Reading a binder interface on an HRDC domain-containing protein

The most distinctive residue of this site was an arginine on a strand of the target, with more arginines on the strands around it, so that much of the surface offered to a binder was positively charged. The target was an HRDC domain-containing protein from Gammaproteobacteria, and the sequence used may be only one domain of it. The binder was a minibinder of 67 residues. Every structure and every outcome described here was computed by a prediction model; nothing was measured in the laboratory.

Target sequence: MHVRVFTLRFDPVTERFDDSAVVGFLADKEVLAIRDHFFVRDGVPYLTLVARYRTGVAPAPAAGRPAANRDDSWRELLTDADWPLFDTLRAWRGERAKQEGVPPYVICNNRQLAEIVKARPLTLAALGRIEGFGEAKLKKYGPDLLALVTGATPPHPAPQPEPGHAER

Starting binder sequence: DNFFAGMTPEEAREHLRRSLRELYAPKNGATPESLADSLLEAVDELAAALGPEGLQIADEVWQEVIA

Here is the predicted structure of the unmutated complex.
């Protein structure tokens, strides 16, 4: 299984995204899923597509569309009650990234942070079940992440004082 | 704050290449899907810092790393 990324820039003259390169690349592939990410920068819309596919092709489906398995945004993993912990982890990530001189996603991407909040791991082994958390990341960041998760959700002790109001 | 702000295209390309190769190293446990999630965060910053050239860098570096 393979993953290919395309980024399309909106053409304001034609008022379209030109997807001809995407269609051409995928025409002889079995497309398993396509994710999209829309954003605007300096007034220009962009569309990034992430395609999962296999090679070694059955005949291309003619006019049929691949089954678009839209991954929900990482925001959809989180309930309102999850946002205080998520923001705590994101603030920690931002500070650690500044200290190490790397982009924040090199430490953890937003989906990984959301999955940590959803799983509420209490051990390094549980944290290691999050996709993209190998032995090196667990050693380097695991203790900090577990301390932050444990501090936000006490496991068995008497209830701590209630935390402040959650932010959106 | 944009990590790529003020970089030349060559500097941004090298930083992105190094970052994605580090993440994709076997000991870090990335899959193509988790790496794509990380790239999506980078694409937004590259577009802001370098415009269309930043997007071309993202596409080219991705293909190089995942190959």
């Amino acid at each position: 299984m393979h993953v290919r990324v395309f980024t399309l820039r909106f053409d304001p003259v034609t008022e379209r995204f030109d997807d001809s390169a995407v269609v051409g690349f995928l025409a002889d592939k079995e497309v398993l899923a396509i994710r999209d990410h829309f954003f605007v920068r300096d007034g220009v819309p962009y569309l990034t597509l992430v395609a999962r596919y296999r090679t070694g092709v059955a005949p291309a489906p003619a006019a049929g569309r691949p089954a678009a398995n839209r991954d929900d945004s990482w925001r959809e993993l989180l309930t309102d009650a999850d946002w205080p912990l998520f923001d705590t982890l994101r603030a920690w990530r931002g500070e650690r990234a500044k200290q190490e001189g790397v982009p924040p996603y090199v430490i953890c991407n937003n989906r990984q942070l959301a999955e940590i909040v959803k799983a509420r791991p209490l051990t390094l082994a549980a944290l290691g079940r999050i996709e993209g958390f190998g032995e090196a990341k667990l050693k380097k960041y695991g203790p900090d992440l577990l301390a932050l998760v444990t501090g936000a959700t006490p496991p068995h002790p008497a209830p701590q004082p209630e935390p402040g109001h959650a932010e959106r | 704050d944009n990590f790529f702000a003020g970089m030349t295209p060559e500097e941004a390309r090298e930083h992105l290449r190094r970052s994605l190769r580090e993440l994709y190293a076997p000991k870090n446990g990335a899959t193509p899907e988790s790496l794509a999630d990380s790239l999506l965060e980078a694409v937004d910053e590259l577009a802001a810092a370098l415009g269309p050239e930043g997007l071309q860098i993202a596409d080219e570096v991705w293909q190089e790393v995942i190959a």

The arginine in question was the target's R35, and R4, R41 and R52 also lay on strands of the site. Between them sat greasier residues such as V3, V5, F39 and V50. A second region, of helices and loops, supplied Y105, V106, N109, R111 and the acidic pair E131 and E135. In the starting model, helix 2 of the binder ran across both regions: D37 formed a salt bridge with R35, E33 with R52, and E41 with R93. Helix 3 added W62 against V3 and V5, while F3 and the loop from K27 to T31 held the far edge.

The first mutant carried S38L. S38 sat on helix 2 of the binder, where it packed against the target's Y105 and hydrogen-bonded to N109. What S38L did, basically, was reduce predicted binding, and by a large amount. No reliable placement of the mutant on the target emerged, so there were no new contacts to read. A likely reason is that leucine is bulkier than serine and cannot hydrogen-bond through its side chain.

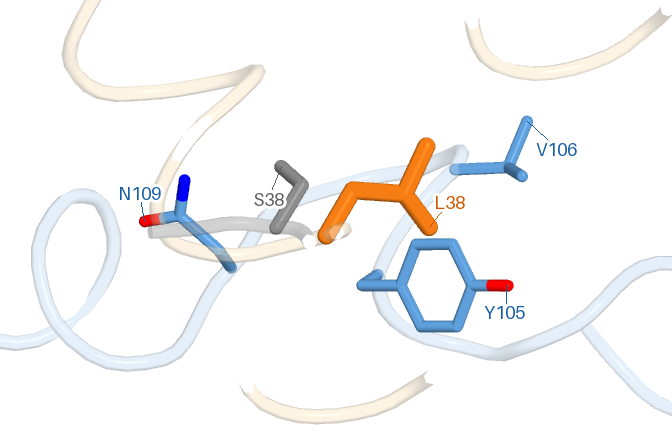
S38L, with the old side chain in gray, the new one in orange and the target's Y105, V106 and N109 in blue; the variant is laid onto the earlier design's pose. These views use one predicted model apiece and draw its polar contacts as dashes; the text goes by what most predictions agree on, which may be fewer bonds.

The next replacement was A49V, also on helix 2. A49 had no lasting contact with the target. The affinity conferred by A49V was predicted to exceed that of the incumbent, so V49 was carried forward. V49 made no lasting contact either, and L40 of the binder lost its packing on the target's T48. The contacts do not explain the gain.

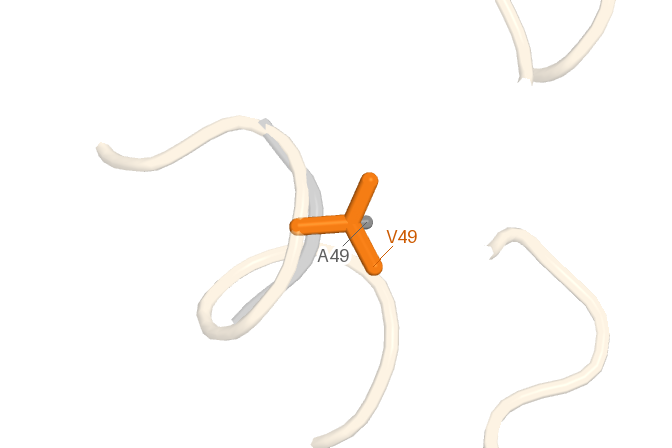
A49V, with the old binder laid onto the new pose and no target residue close enough to be drawn.

On top of A49V came L50F. L50, near the end of helix 2, only grazed the target's R41. Should L50F be made, the model predicted, recognition of the target would deteriorate badly. The mutant gave no trustworthy pose, and the incumbent stayed. Phenylalanine is larger than leucine and may have fitted poorly, though the contacts cannot confirm it.

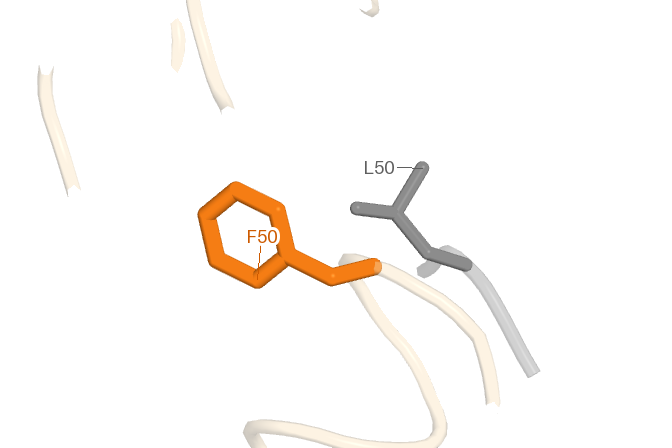
L50F, with the variant laid onto the earlier design's pose and no target residue close enough to be drawn.

The next mutant paired K27E with E60D. K27, in a binder loop, shared backbone hydrogen bonds with the target's E135 and A136 and packed on A136; E60, on helix 3, had no steady contact. What the pair did, basically, was reduce predicted binding, and the incumbent was kept. E27 retained its link to A136 but not the one to E135. Elsewhere, E33 lost its salt bridge with R52 and S34 its packing on E131. Losing that salt bridge may have contributed, but the two replacements were not separated.

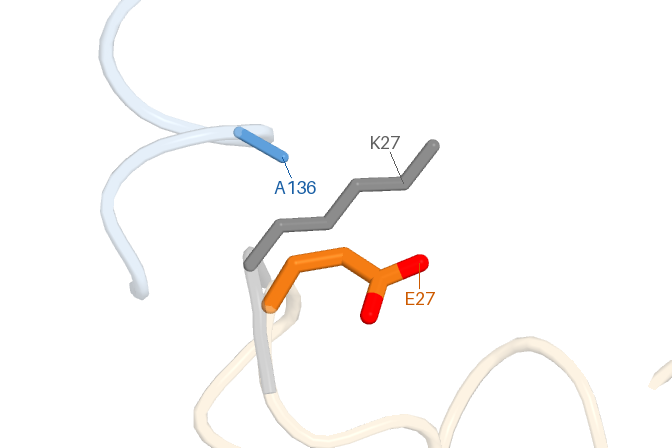
K27E beside the target's A136.

L55S and W62K were then made together on helix 3. W62 packed on the target's V3, while L55 had no steady contact in the incumbent. The affinity conferred by the pair was predicted to trail far behind that of the incumbent, which stayed in place. No dependable pose was found. Swapping a large aromatic side chain for a charged one beside a valine is a plausible cause, but L55S may have shared in the loss.

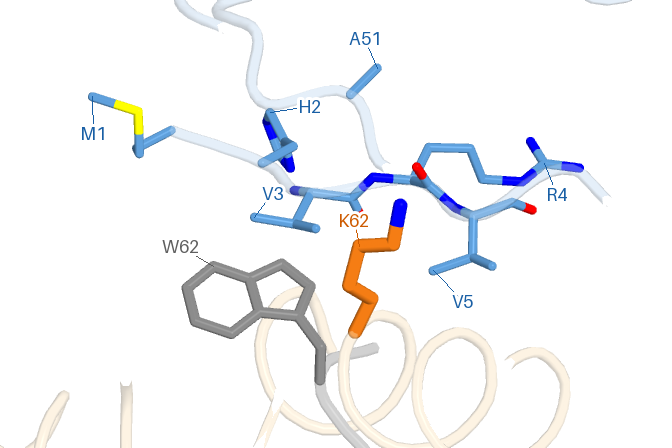
W62K near the target's M1, H2, V3, R4, V5 and A51, with the variant laid onto the earlier design's pose.

Two glycines came next: S19G on helix 1 and D37G on helix 2. S19 had packed on the target's P103, and D37 on R111. Should both be made, recognition of the target was predicted to deteriorate severely, so neither was kept. The model could not place this mutant with confidence. Glycine removes the side chain and tends to loosen a helix, which may account for the result, without saying which site mattered more.

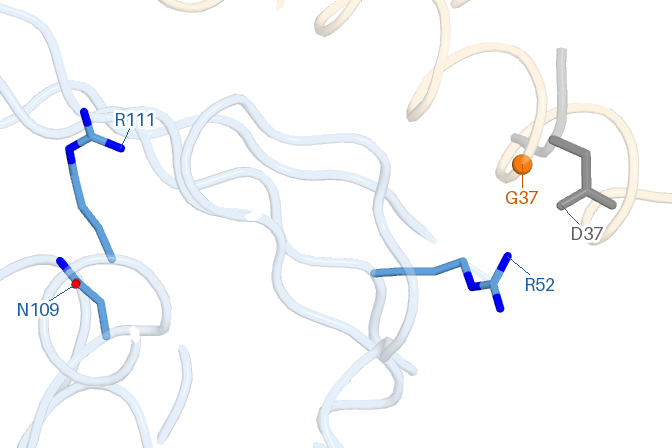
D37G near the target's R52, N109 and R111.

The following mutant carried N28D and T31G, both in the binder's loop. N28 shared a backbone hydrogen bond with the target's G134; T31 hydrogen-bonded to E131 and packed on it. What the two did, basically, was weaken predicted binding greatly, and the incumbent held. D28 kept the bond to G134 and packed on K137, but G31 touched E131 only through a backbone hydrogen bond. S19 and L23 gained contacts with Y105, while K27 lost its packing on A136 and E33 its salt bridge with R52. The missing threonine side chain is one likely factor; N28D cannot be cleared.

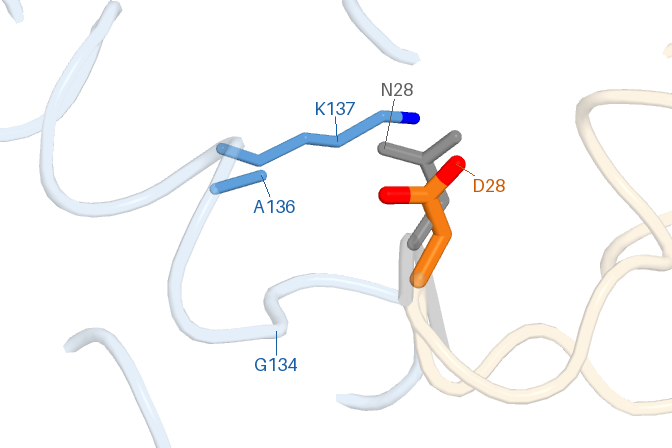
N28D near the target's G134, A136 and K137.

N28D appeared again, this time with D44R on helix 2. N28 made the same backbone bond to G134, and D44 had no steady contact in the incumbent. The affinity conferred by this pair was predicted to fall far short of the incumbent's, and the incumbent remained. No convincing pose came out. Putting a positive charge on a helix that faces an arginine-rich surface may have hurt, but N28D was present too.

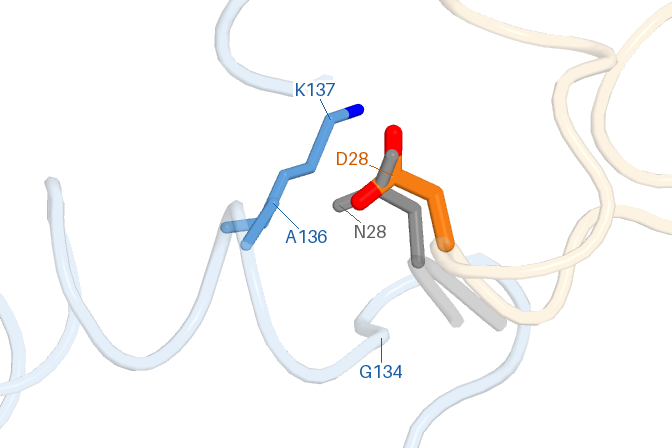
N28D, in the mutant that also carried D44R, near the target's G134, A136 and K137.

F3Y and S34F were tried together. F3, in the binder's first loop, packed on the target's G101, V102 and P103. S34, on helix 2, made a backbone hydrogen bond to N109 and packed on E131. Should both be made, the model expected recognition of the target to deteriorate sharply, and the incumbent stood. The pose was not credible enough to read. A large aromatic ring in place of the small S34 may have been hard to accommodate, though F3Y was not tested apart.

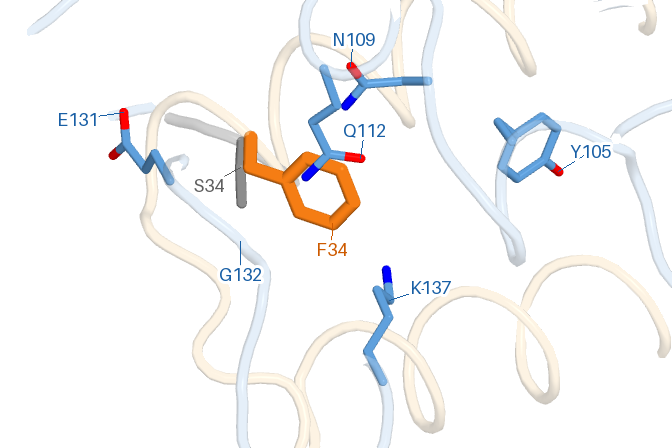
S34F near the target's Y105, N109, Q112, E131, G132 and K137, with the variant laid onto the earlier design's pose.

L40E was made alone. L40, on helix 2, brushed lightly against the target's R35, V50 and D71. What L40E did, basically, was reduce predicted binding, so L40 was retained. Yet E40 packed on R35 and V50 and formed salt bridges with R35 and R52. S19 and L23 gained packing on Y105, and V43 on H37, while E33 lost its salt bridge with R52. On balance the contacts looked richer, and they do not explain the decline.

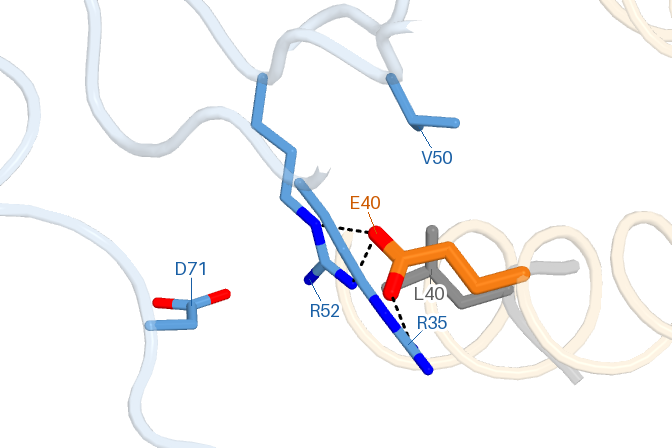
L40E near the target's R35, V50, R52 and D71.

The next mutant joined L40E to K27E. The old residues were those already described: K27 bonded by its backbone to E135 and A136, and L40 lightly touching R35, V50 and D71. The affinity conferred by the pair was predicted to exceed that of the incumbent by a large margin, and both replacements were carried forward with V49. E27 kept both backbone partners and its packing on A136. E40 again packed on R35 and V50 and bridged to R35 and R52, now with a hydrogen bond to H37. E22 gained packing on V106, V43 on H37, and V49 a backbone hydrogen bond to R41; E33 lost its bridge to R52, and S34 its packing on E131. Acid against arginine suits E40, but L40E alone had fared worse, so the gain belongs to the pair.

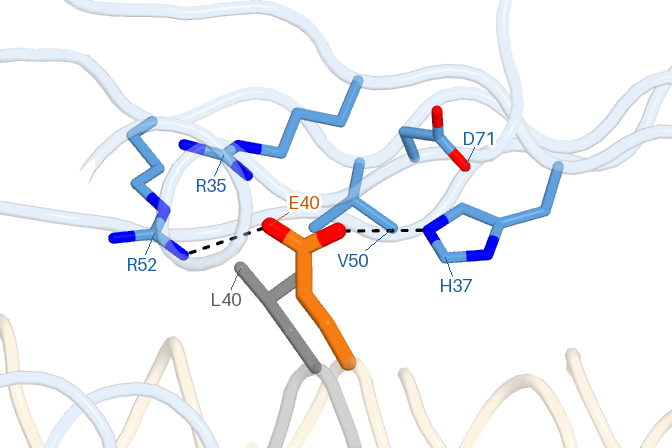
L40E, in the mutant that also carried K27E, near the target's R35, H37, V50, R52 and D71.

On this new incumbent, S34T was combined with L50F. S34 made its backbone hydrogen bond to N109, and L50 still only grazed R41. Should both be made, recognition of the target was predicted to deteriorate greatly, and the incumbent stayed. T34 kept the bond to N109 and packed on E131 and G132, while F50 had no steady contact. E40 lost its bond to H37, A47 its packing on F39, and A48 its backbone bond to R41. The bulk of phenylalanine may have disturbed this end of the helix, but the share of S34T is unknown.

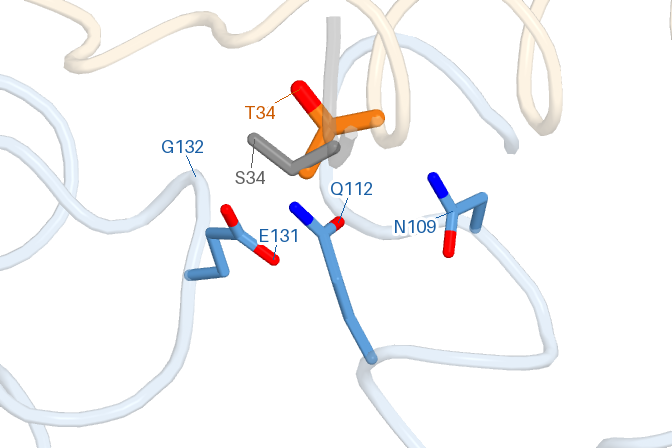
S34T near the target's N109, Q112, E131 and G132.

D37H was a single replacement on helix 2. D37 now formed a salt bridge with the target's R52 and packed on R111. What D37H did, basically, was cut predicted binding heavily; D37 was kept. H37 of the binder still packed on R111, but the salt bridge was gone and the binder shifted on the target. D59 picked up a salt bridge with R35, while E40 lost its packing there. Loss of the negative charge beside arginines is the likely reason.

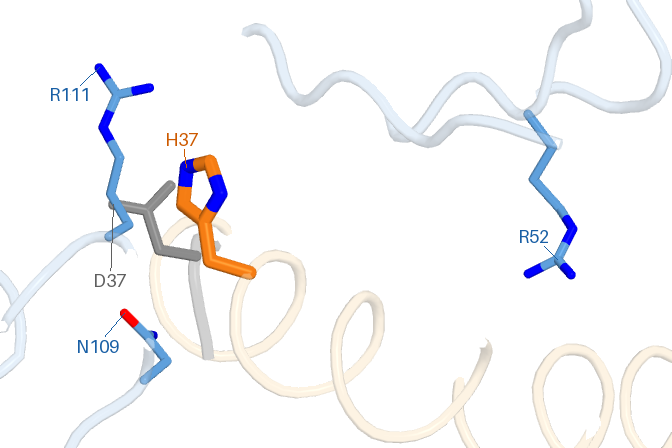
D37H near the target's R52, N109 and R111.

L50H returned to the residue that skimmed R41. The affinity conferred by L50H was predicted to equal that of the incumbent, more or less, so L50 was left in place. H50 touched R41 as lightly as leucine had, which fits an unchanged result. Why histidine should pass where phenylalanine had not, the contacts do not say.

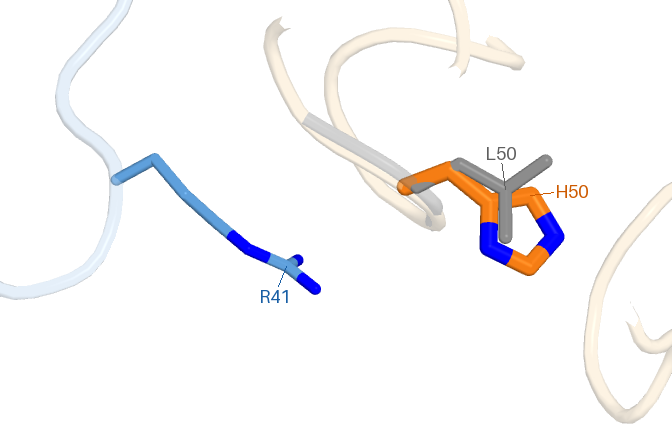
L50H near the target's R41.

S34E and D59W came together. S34 held N109 through its backbone; D59, on helix 3, packed on the target's R4 and V5, and its side chain hydrogen-bonded to the backbone of V5. Should both be made, the prediction was that recognition of the target would deteriorate markedly, and neither was adopted. No firm pose resulted. Tryptophan is far larger than aspartate and carries no charge, a likely handicap beside R4, though S34E may also have done harm.

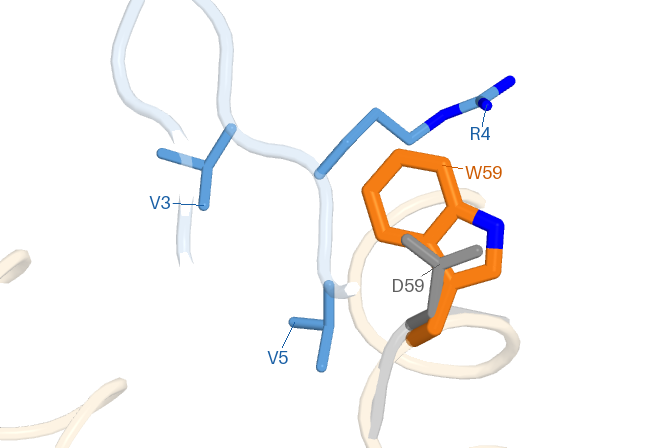
D59W near the target's V3, R4 and V5, with the variant laid onto the earlier design's pose.

L23A and E40V were next. L23, on helix 1, packed on the target's V106; E40 had its salt bridges to R35 and R52 and its bond to H37. What the pair did, basically, was lower predicted binding by a wide margin, so the incumbent was unchanged. The model settled on no clear pose. Valine cannot form E40's salt bridges, a probable cause, while the trimmed L23 may have added to it.

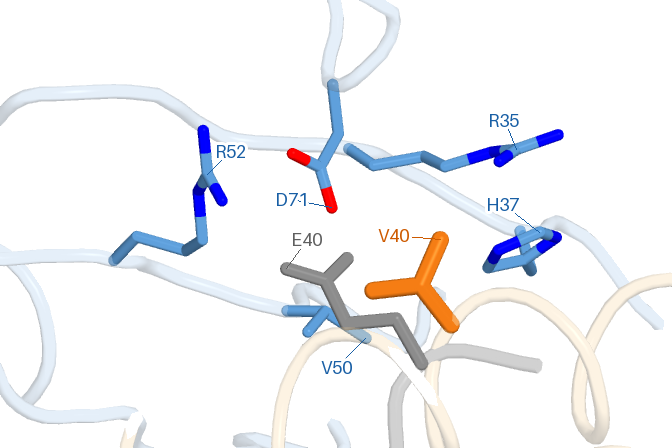
E40V near the target's R35, H37, V50, R52 and D71.

The next mutant carried T31V and S38D. T31 hydrogen-bonded to the target's E131 and packed on it; S38 packed on Y105 and bonded to N109. The affinity conferred by the two was predicted to trail the incumbent's by far, and the incumbent was kept. The binder took up a different pose, in which V31 paired through its backbone with M1 and D38 had no steady contact. Valine's side chain cannot hydrogen-bond to E131, which may be part of the story, but the two replacements were not separated.

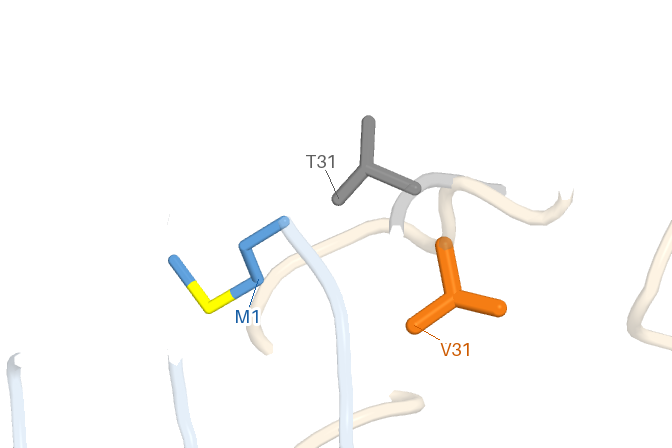
T31V near the target's M1, with the old binder laid onto the new pose.

That was the last mutant. The best design overall was the one carrying A49V, K27E and L40E, predicted to bind far better than the starting binder.

Final binder sequence: DNFFAGMTPEEAREHLRRSLRELYAPENGATPESLADSLEEAVDELAAVLGPEGLQIADEVWQEVIA

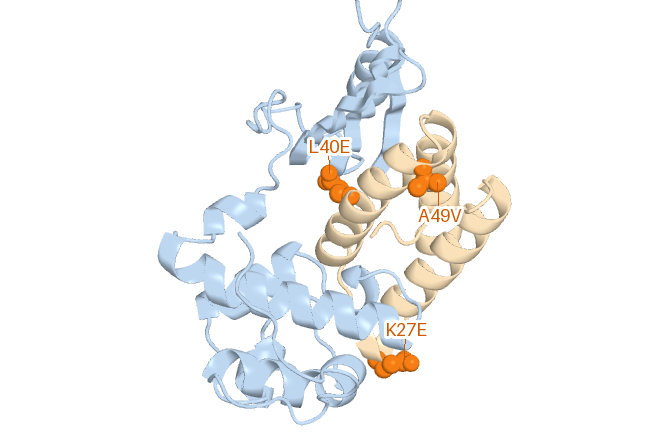
The whole final complex, with the target in pale blue, the binder in pale orange and the side chains that differ from the start as orange spheres.

What did this target want from a binder, as far as the predictions go? Along helix 2, they favored acids facing the arginines. D37 was the clearest case, since histidine there was costly on its own and glycine was costly alongside S19G. Glutamate at 40 was favored only together with K27E. E41, against R93, was never varied. At 38 a small polar serine was favored: leucine alone was poor, and aspartate was poor in company with T31V. At 34, every substitute tried came with a partner and lost, so keeping serine is the cautious reading.

At the edges, the predictions favored greasy side chains, with W62 on V3, L23 on V106 and F3 on V102 and P103, though each was tested only in pairs. T31 was best left able to hydrogen-bond to E131, with the same reservation. Valine at 49 helped for reasons the contacts do not show, and at 50 leucine or histidine served about equally. What to avoid was phenylalanine at 50, loss of the acid at 37 and, more tentatively, a positive charge at 44, glycine within the helices and aspartate at 28.